The starting design is an antibody Fv modelled against a HIT family protein from Bacteroidota. Its heavy chain (HC) covers a hydrophobic patch and neighbouring loops, while its light chain (LC) meets a mostly polar stretch near the target's C-terminus.

Target sequence: MASIFTKIINGEIPSYKIAENDQYIAILDAFPLVEGHVLVIPKQEVDKIFDLDKETYSGLMDFAYDIAKAIEKAIPCLRVGVAVVGLEVPHVHVHLVPLNSMDDINFKNPKLQLDSTQMYVIAEKIKSSL

Starting design: VH: EVQLVESGGGLVKPGGSLRLSCAASGYDFGIFPIHWVRQAPGKGLEWIGYIDIEYDSAHYNEKFKTRFTISVDKAKNSAYLQMNSLRAEDTAVYYCTRQEYPIVGLAYWGQGTLVTVSS VL: DIQMTQSPSSLSASVGDRVTITCRASEDISNNLAWYQQKPGKVPKLLIYDASTLQTGVPSRFSGTGSGTDYTLTISSLQPEDVATYFCQQNRYYPTTFGQGTKLEIK

The two are predicted to dock like this:
């Protein structure tokens, strides 16, 4: 069964897209820790990041680098934190989290509730900084 | 098809405890938070809290935090509401609910389970 | 906590009437507002989210408007199956909170 990210990539489920190419996509996390929380995802459905071949892995991180730079410009933060977890969704996704404190990348925190207008504005800010 | 089924309601005396279950099916249980909402007879809706199943992290309306606990059993695709020190004002139909990605709003509701707290 | 106040608490209207129900938040909730319909003996059903967006399968006679603290649900032409209690919910701040409900009846 296709992962939720494959369904988003295929257009079956809507998302707040930041950037996309033939191999990768960046979207806002729908359950964000903070404003500007982005997921960078390979279109190839592989469960574990280190099971990606090196070319795909390297390209994923290069793509994430560009997205992180855009986040830094668009979203007030001290830096962008990077994490890979993925125990529940068996499709590689890299978390890019704007940080103003160590606690901002605590996945046990309650997630922000942002409406579609707020999410659209955040996505457009980040896109504009690419 | 997404389905949520509550169970475990019944009659309990004041001061008692009860555990409600929410059995989920038709979707990947681990990636969608489960909310609990209650409705006293003839009254409005009151949010109790939710659990982020992915990170096993429960969040509560402060009103309930000391007496109610939300938990999950991923192997059974089930969420639970443990209610302690029950009072007459806890008499209500209890619903489990879920958002539809990426919509903020409770799109899926179970049929509810009635809890009656009475001597 | 954000208090949600609905007006009126109940109303009676005829089939074909235009019906409006209001919801006022105690603070600006930035359009983070949902409307629910609960028919007698049934579970709540999401009608509108983000203040004005219709949930899939909801008839076009339902609409939502508003911003800031003031929001309105409108039924453009009341139908017999619209007999229900209607609730608003703010989702901007935890705890997410509901209005007390508006009971709608047919004359």
């Amino acid at each position: 069964m296709a992962s939720i990210f494959t369904k988003i990539i295929n257009g079956e489920i809507p998302s707040y897209k930041i950037a996309e190419n033939d191999q990768y996509i960046a979207i806002l996390d729908a359950f964000p820790l903070v404003e500007g929380h982005v997921l960078v995802i390979p279109k190839q459905e592989v469960d574990k990041i280190f099971d990606l071949d090196k070319e795909t892995y390297s390209g994923l991180m290069d793509f994430a680098y560009d997205i992180a730079k855009a986040i830094e410009k668009a979203i007030p933060c001290l830096r962008v934190g990077v994490a890979v977890v993925g125990l529940e969704v068996p499709h590689v996704h890299v978390h890019l989290v704007p940080l103003n404190s160590m606690d901002d990348i605590n996945f046990k925190n309650p997630k922000l509730q942002l409406d579609s207008t707020q999410m659209y504005v955040i996505a457009e800010k980040i896109k504009s900084s690419l | 098809e997404v389905q949520l089924v509550e169970s475990g309601g019944g009659l309990v005396k004041p001061g008692g405890s009860l555990r409600l279950s929410c059995a989920a099916s038709g979707y990947d249980f681990g990636i969608f938070p489960i909310h609990w909402v209650r409705q006293a007879p003839g009254k409005g809706l009151e949010w109790i809290g939710y659990i982020d199943i992915e990170y096993d992290s429960a969040h509560y309306n402060e009103k309930f935090k000391t007496r109610f606990t939300i938990s999950v059993d991923k192997a059974k695709n089930s969420a639970y509401l443990q209610m302690n020190s029950l009072r007459a004002e806890d008499t209500a139909v209890y619903y489990c609910t879920r958002q539809e990605y990426p919509i903020v709003g409770l799109a899926y509701w179970g049929q509810g389970t009635l809890v009656t707290v009475s001597s | 906590d954000i208090q949600m106040t609905q007006s009126p608490s109940s109303l009676s209207a005829s089939v074909g009437d235009r019906v409006t129900i209001t919801c006022r938040a105690s603070e600006d909730i930035s359009n983070n507002l949902a409307w629910y319909q609960q028919k007698p003996g049934k579970v709540p059903k999401l009608l509108i989210y983000d203040a004005s967006t219709l949930q899939t399968g909801v008839p076009s006679r339902f609409s939502g408007t508003g911003s800031g603290t003031d929001y309105t649900l409108t039924i453009s032409s009341l139908q017999p199956e619209d007999v229900a209690t209607y609730f608003c919910q703010q989702n901007r701040y935890y705890p997410t909170t509901f209005g007390q409900g508006t009971k709608l009846e047919i004359k």

Numbering runs sequentially along each chain, and residues without an HC or LC label are the target's. All structures, and all verdicts on binding, come from computation rather than measurement.

HC Ile31 and HC Tyr101 meet the patch around Ile4, CDR-H2 follows the loop from Phe107 to Lys111, and the LC reaches Gln113, Asp115 and Ser116. Each step modifies the parent, meaning the best design so far.

With HC Y55S/D56N, predicted binding weakens sharply. In the parent's CDR-H2, HC Tyr55 rests against Phe107, while HC Asp56 only grazes Lys108. The variant has no reliable pose, but losing an aromatic ring and a negative charge near lysines could both hurt.

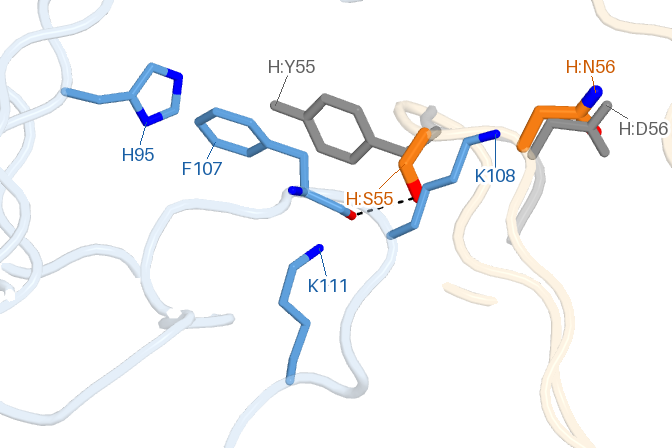
HC Y55S/D56N near His95, Phe107, Lys108 and Lys111, with old side chains gray, new ones orange and target residues blue. These views use one predicted model apiece and draw its polar contacts as dashes; the discussion ignores those that don't recur across predictions.

HC D28Q/H59I, compared with the parent, is predicted to reduce affinity. HC Asp28 in CDR-H1 has no stable contact, but HC His59 in CDR-H2 hydrogen-bonds to the Lys108 backbone and lies against Asn109 and Pro110. Isoleucine's side chain cannot make that bond, a plausible cost, though the variant's placement is uncertain.

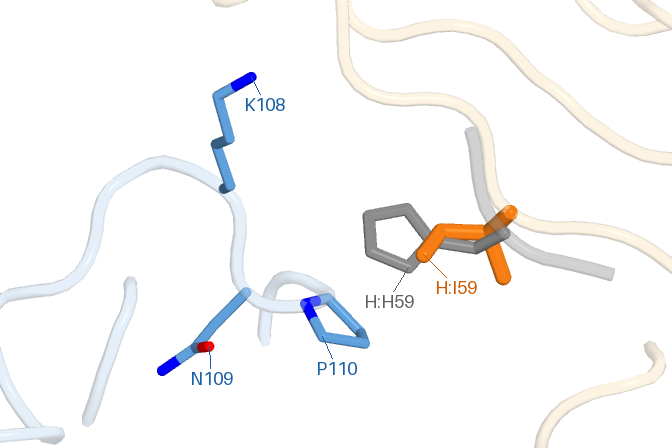
HC H59I beside Lys108, Asn109 and Pro110.

For HC I31F with LC T53N, the computed result is tighter binding. HC Phe31 keeps isoleucine's contacts with Ile4 and Val89 and adds Phe5 and the target's own Phe31, although HC Tyr101 leaves Ile4. In CDR-L2, LC Asn53 hydrogen-bonds to Ser116, where threonine had no lasting partner. Fuller hydrophobic packing and the new bond may both help. This becomes the parent.

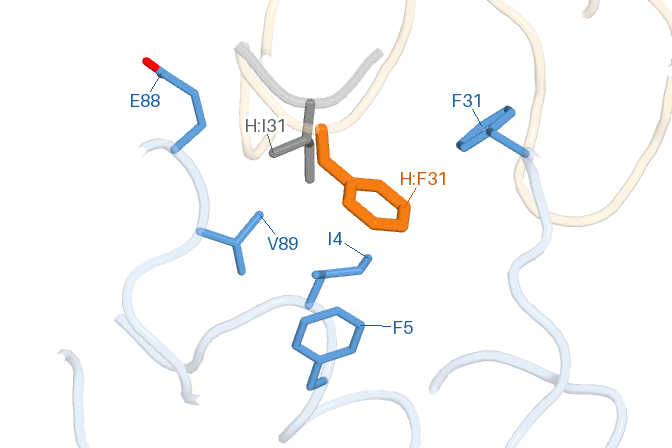
HC I31F among Ile4, Phe5, Phe31, Glu88 and Val89.

Predicted affinity for HC S57A/V104N is improved. In CDR-H3, HC Val104 only brushes Gln113 and Leu114, whereas asparagine hydrogen-bonds to the Leu114 backbone, so an amide seems to suit this spot. HC Ala57 gives up serine's bond to the Lys108 backbone but stays against that residue. HC Phe32 also gains contact with the target's Phe31. Both changes carry forward.

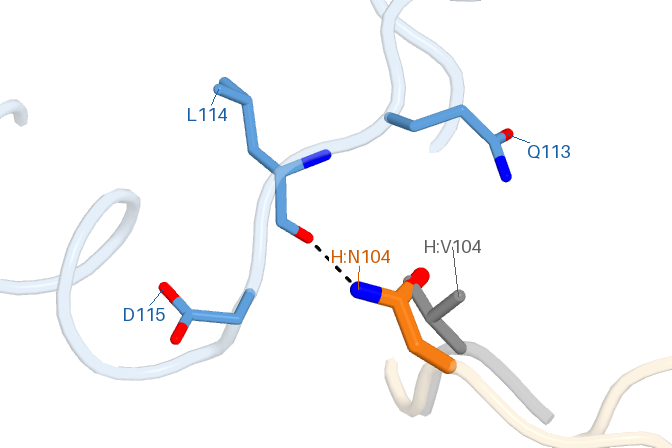
HC V104N beside Gln113, Leu114 and Asp115.

The modelled effect of HC F31L with LC Y94V is a reduction in binding. Leucine keeps Ile4 and Val89 but loses Phe5 and the target's Phe31, and neighbouring HC Phe32 loses its packing too. In CDR-L3, LC Tyr94 sits on Pro110 and hydrogen-bonds to Gln113 and the Lys111 backbone, while valine hardly reaches Pro110. Either loss could explain the drop.

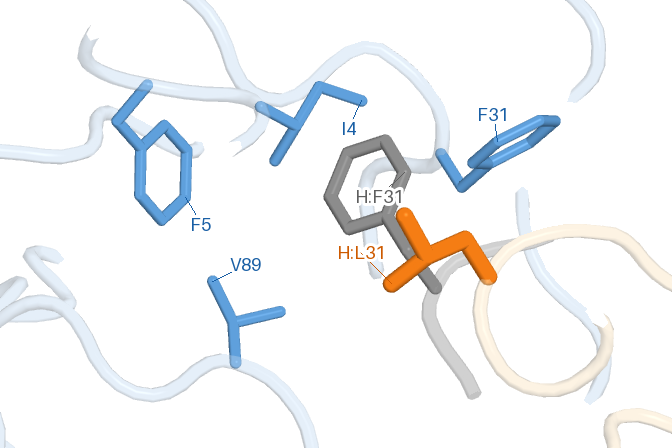
HC F31L among Ile4, Phe5, Phe31 and Val89.

HC G30M with LC D50Q is a large predicted setback. In CDR-L2, LC Asp50 lies against Asp115 and bonds to both the side chain and backbone of Ser116. The longer glutamine still bonds to Ser116 but loses the backbone bond and Asp115. HC Met30, like glycine, merely skims Glu88, while nearby CDR-H1 contacts with Ile4 and Phe5 drop away. Both sites may be disturbed.

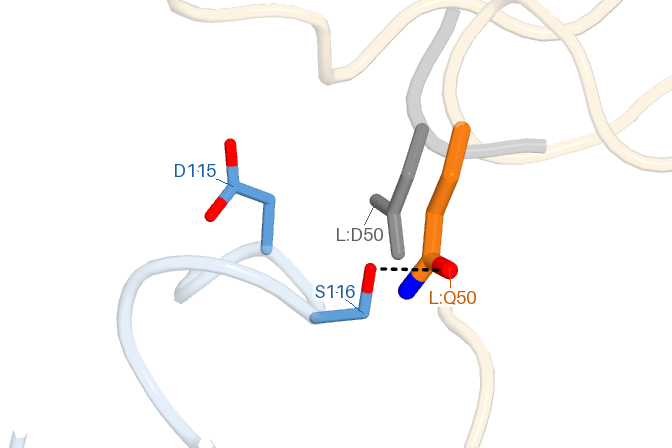
LC D50Q next to Asp115 and Ser116.

With HC H59F/Y101W, computed binding weakens. In CDR-H3, tryptophan keeps tyrosine's contacts with Ile8, Ile13, Ala30 and the target's Phe31, adding Ile4 and Asp29. HC Phe59 stays on Asn109 and Pro110 but cannot bond to the Lys108 backbone. That missing bond may outweigh the extra packing, or tryptophan itself may fit poorly.

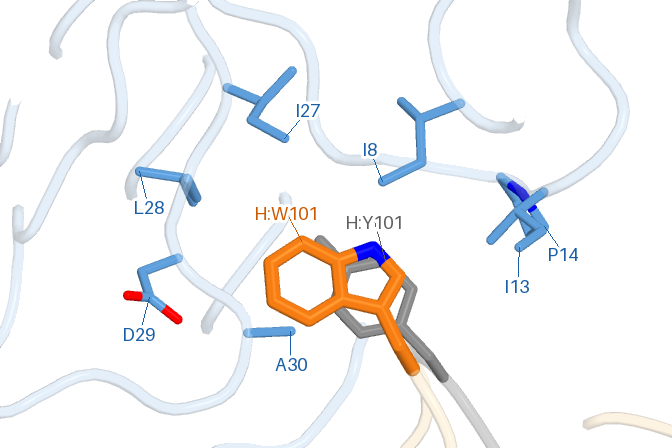
HC Y101W near Ile8, Ile13, Asp29 and Ala30.

HC Q99E with LC N91D is predicted to leave affinity about the same. HC position 99 in CDR-H3 only grazes the target's Phe31 either way. LC position 91 in CDR-L3 bonds to Gln113 through its own backbone, which probably explains why an acid can replace the amide. The parent stays.

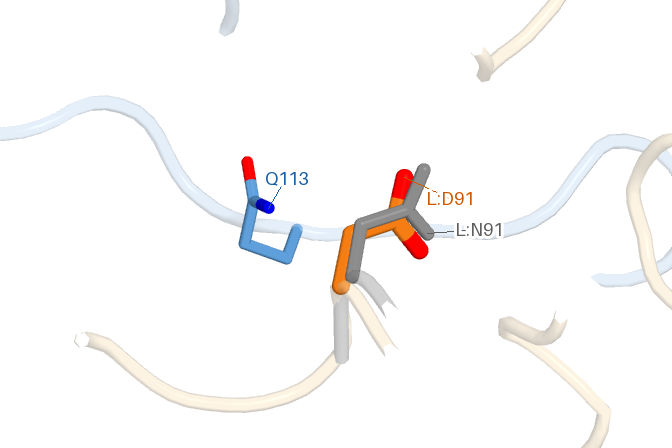
LC N91D beside Gln113.

HC D28T/P102G is computed to bind more tightly. In this parent, HC Asp28 bonds to the Ile4 backbone, whereas threonine just brushes Glu88. In CDR-H3, HC Pro102 lies against Pro14 and Tyr16, whereas glycine scarcely reaches Ala30. LC Asn32 gains a bond to the Gln113 backbone, but the contacts are mostly losses and do not explain the improvement. Glycine may let the loop settle differently. This is the new parent.

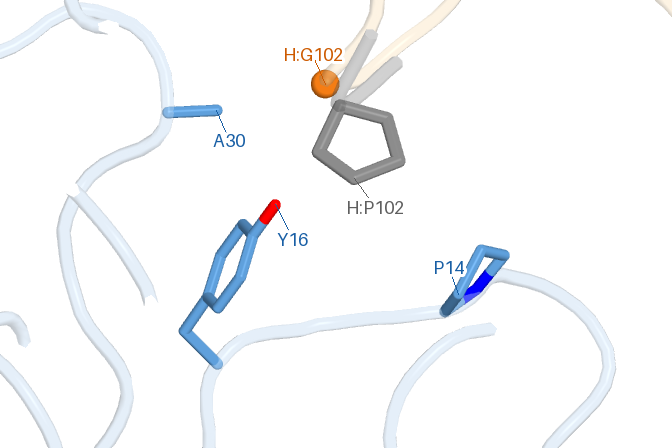
HC P102G near Pro14, Tyr16 and Ala30.

For HC Y55E/Q99F, predicted affinity is badly compromised. Glutamate puts a charge where HC Tyr55 meets the hydrophobic Phe107, and phenylalanine adds bulk where HC Gln99 just touches the target's Phe31. Either could disrupt the fit, but no dependable pose emerges to show how.

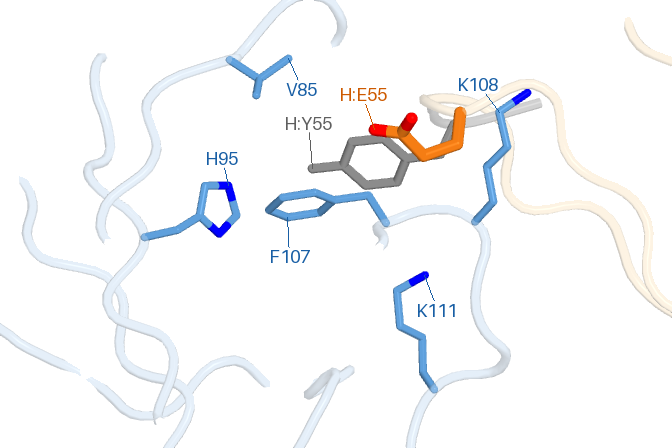
HC Y55E near Val85, His95, Phe107 and Lys111.

The expected effect of LC N31E/D50Q on binding is a large reduction. LC Gln50 bonds to Asp115 but again loses the Ser116 backbone. In CDR-L1, LC Asn31 lightly touches Asp115, while glutamate, perhaps repelled, finds no steady partner. HC Asn104 also loses its Leu114 bond. Two poor results with different partners cast suspicion on LC D50Q, even though it removes a negative charge beside Asp115.

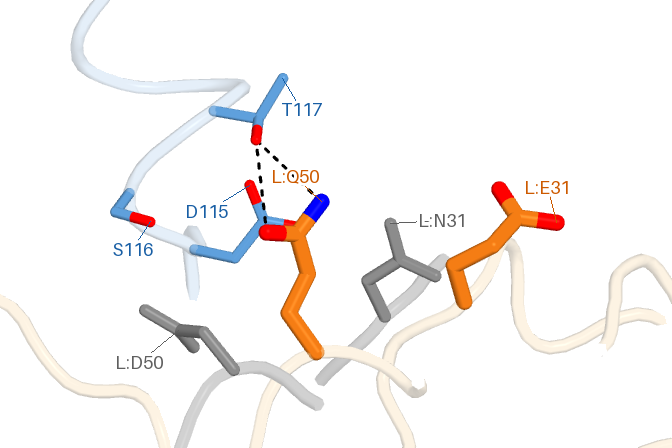
LC N31E/D50Q beside Asp115, Ser116 and Thr117.

HC Y55M/G102I comes out as a predicted setback. Methionine still touches Phe107, and isoleucine restores the contacts proline had with Pro14 and Tyr16. The contacts therefore give no clear reason, though methionine may be a poor substitute for a ring, or CDR-H3 may need glycine's flexibility.

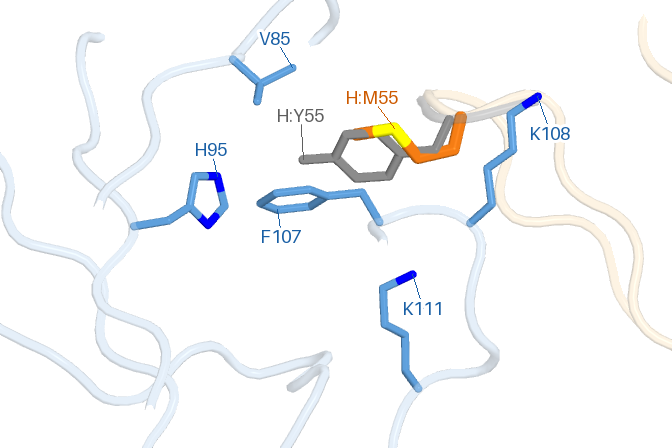
HC Y55M near Val85, His95, Phe107 and Lys108.

With HC Y101V and LC Y94I, modelled binding weakens. HC Tyr101 spans Ile4, Ile8, Ile13 and Ala30, but valine reaches only Ile13. LC Ile94, like valine earlier, hardly meets Pro110 and loses the bonds to Gln113 and the Lys111 backbone. Short, branched side chains appear to lack the reach for these sites, though their separate costs are unknown.

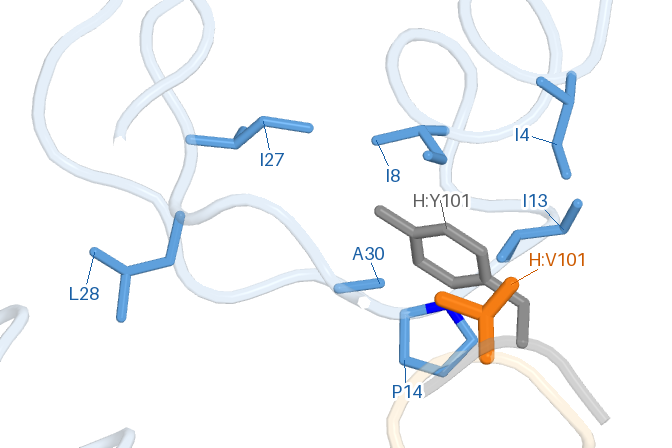
HC Y101V near Ile4, Ile8, Ile13 and Ala30.

HC F31I/E54T is predicted to reduce affinity. Returning to isoleucine keeps Ile4 and Val89 but gives up the target's Phe31, as leucine did. In CDR-H2, HC Thr54 retains glutamate's contact with Glu88 and adds Leu87, yet the salt bridge from framework HC Lys74 to Glu88 disappears. Both losses plausibly contribute.

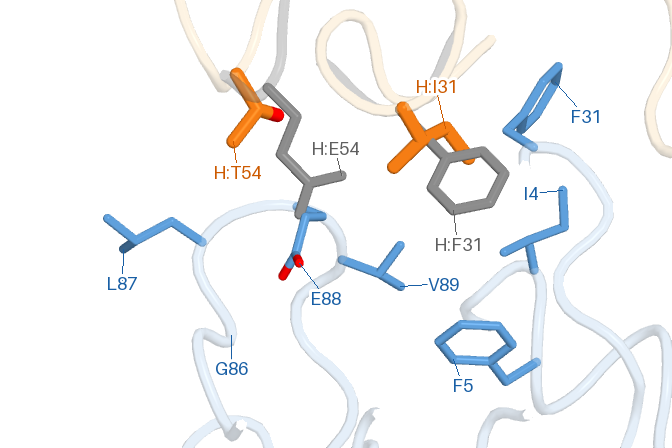
HC F31I/E54T near Ile4, Phe31, Leu87, Glu88 and Val89.

For HC Y55F with LC N91L, the computed result is weaker binding. Phenylalanine keeps Phe107 and adds Val85. LC Leu91 bonds to Gln113 through its backbone, where this parent's asparagine makes only slight contact, but LC Asn32 loses its bond to the Asp115 backbone. That loss or the missing tyrosine hydroxyl may matter, though the contacts do not settle it.

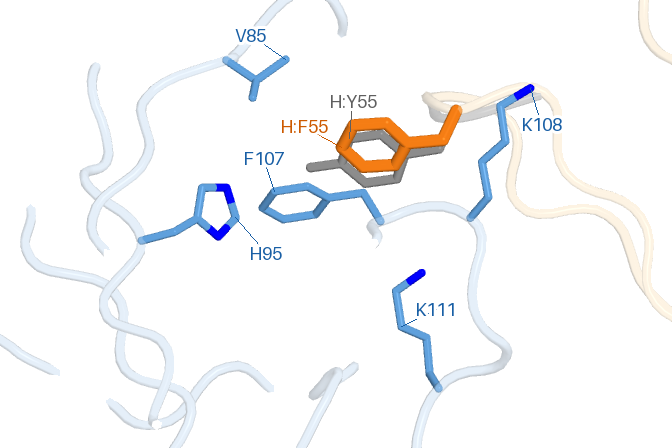
HC Y55F near Val85, His95, Phe107 and Lys111.

The best design overall carries HC D28T/I31F/S57A/P102G/V104N and LC T53N. It is predicted to bind far better than the start, with moderate confidence in the modelled interface.

Final design: VH: EVQLVESGGGLVKPGGSLRLSCAASGYTFGFFPIHWVRQAPGKGLEWIGYIDIEYDAAHYNEKFKTRFTISVDKAKNSAYLQMNSLRAEDTAVYYCTRQEYGINGLAYWGQGTLVTVSS VL: DIQMTQSPSSLSASVGDRVTITCRASEDISNNLAWYQQKPGKVPKLLIYDASNLQTGVPSRFSGTGSGTDYTLTISSLQPEDVATYFCQQNRYYPTTFGQGTKLEIK

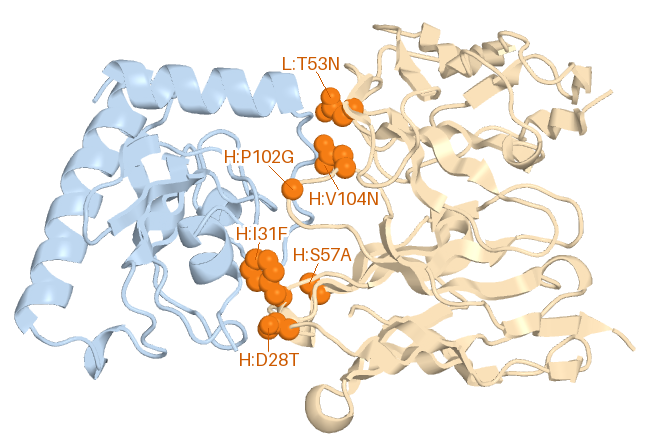
The whole final complex, with the target pale blue, the binder pale orange and side chains that differ from the start as orange spheres.

Since every step pairs two changes, preferences at single positions are inferences. The predictions favor aromatic rings on the hydrophobic surfaces: HC Phe31 against Ile4, Val89 and the target's Phe31, HC Tyr101 across Ile4, Ile8, Ile13 and Ala30, and HC Tyr55 on Phe107.

From Lys108 to Ser116, they favor polar side chains that reach the target's backbone: HC His59 to Lys108, LC Tyr94 to Lys111, HC Asn104 to Leu114 and LC Asp50 to Ser116, with LC Asn53 also bonding to Ser116. The best design keeps salt bridges from HC Asp52 to Lys111 and HC Lys74 to Glu88, and has small residues at HC 57 and 102.

The things to avoid are aliphatic replacements for those aromatics, nonpolar residues at HC 59, glutamine at LC 50 and, above all at HC 55, serine or glutamate. Extra contact alone is a poor guide, since variants that add it at HC 55, 101 or 102 are still predicted to bind less well.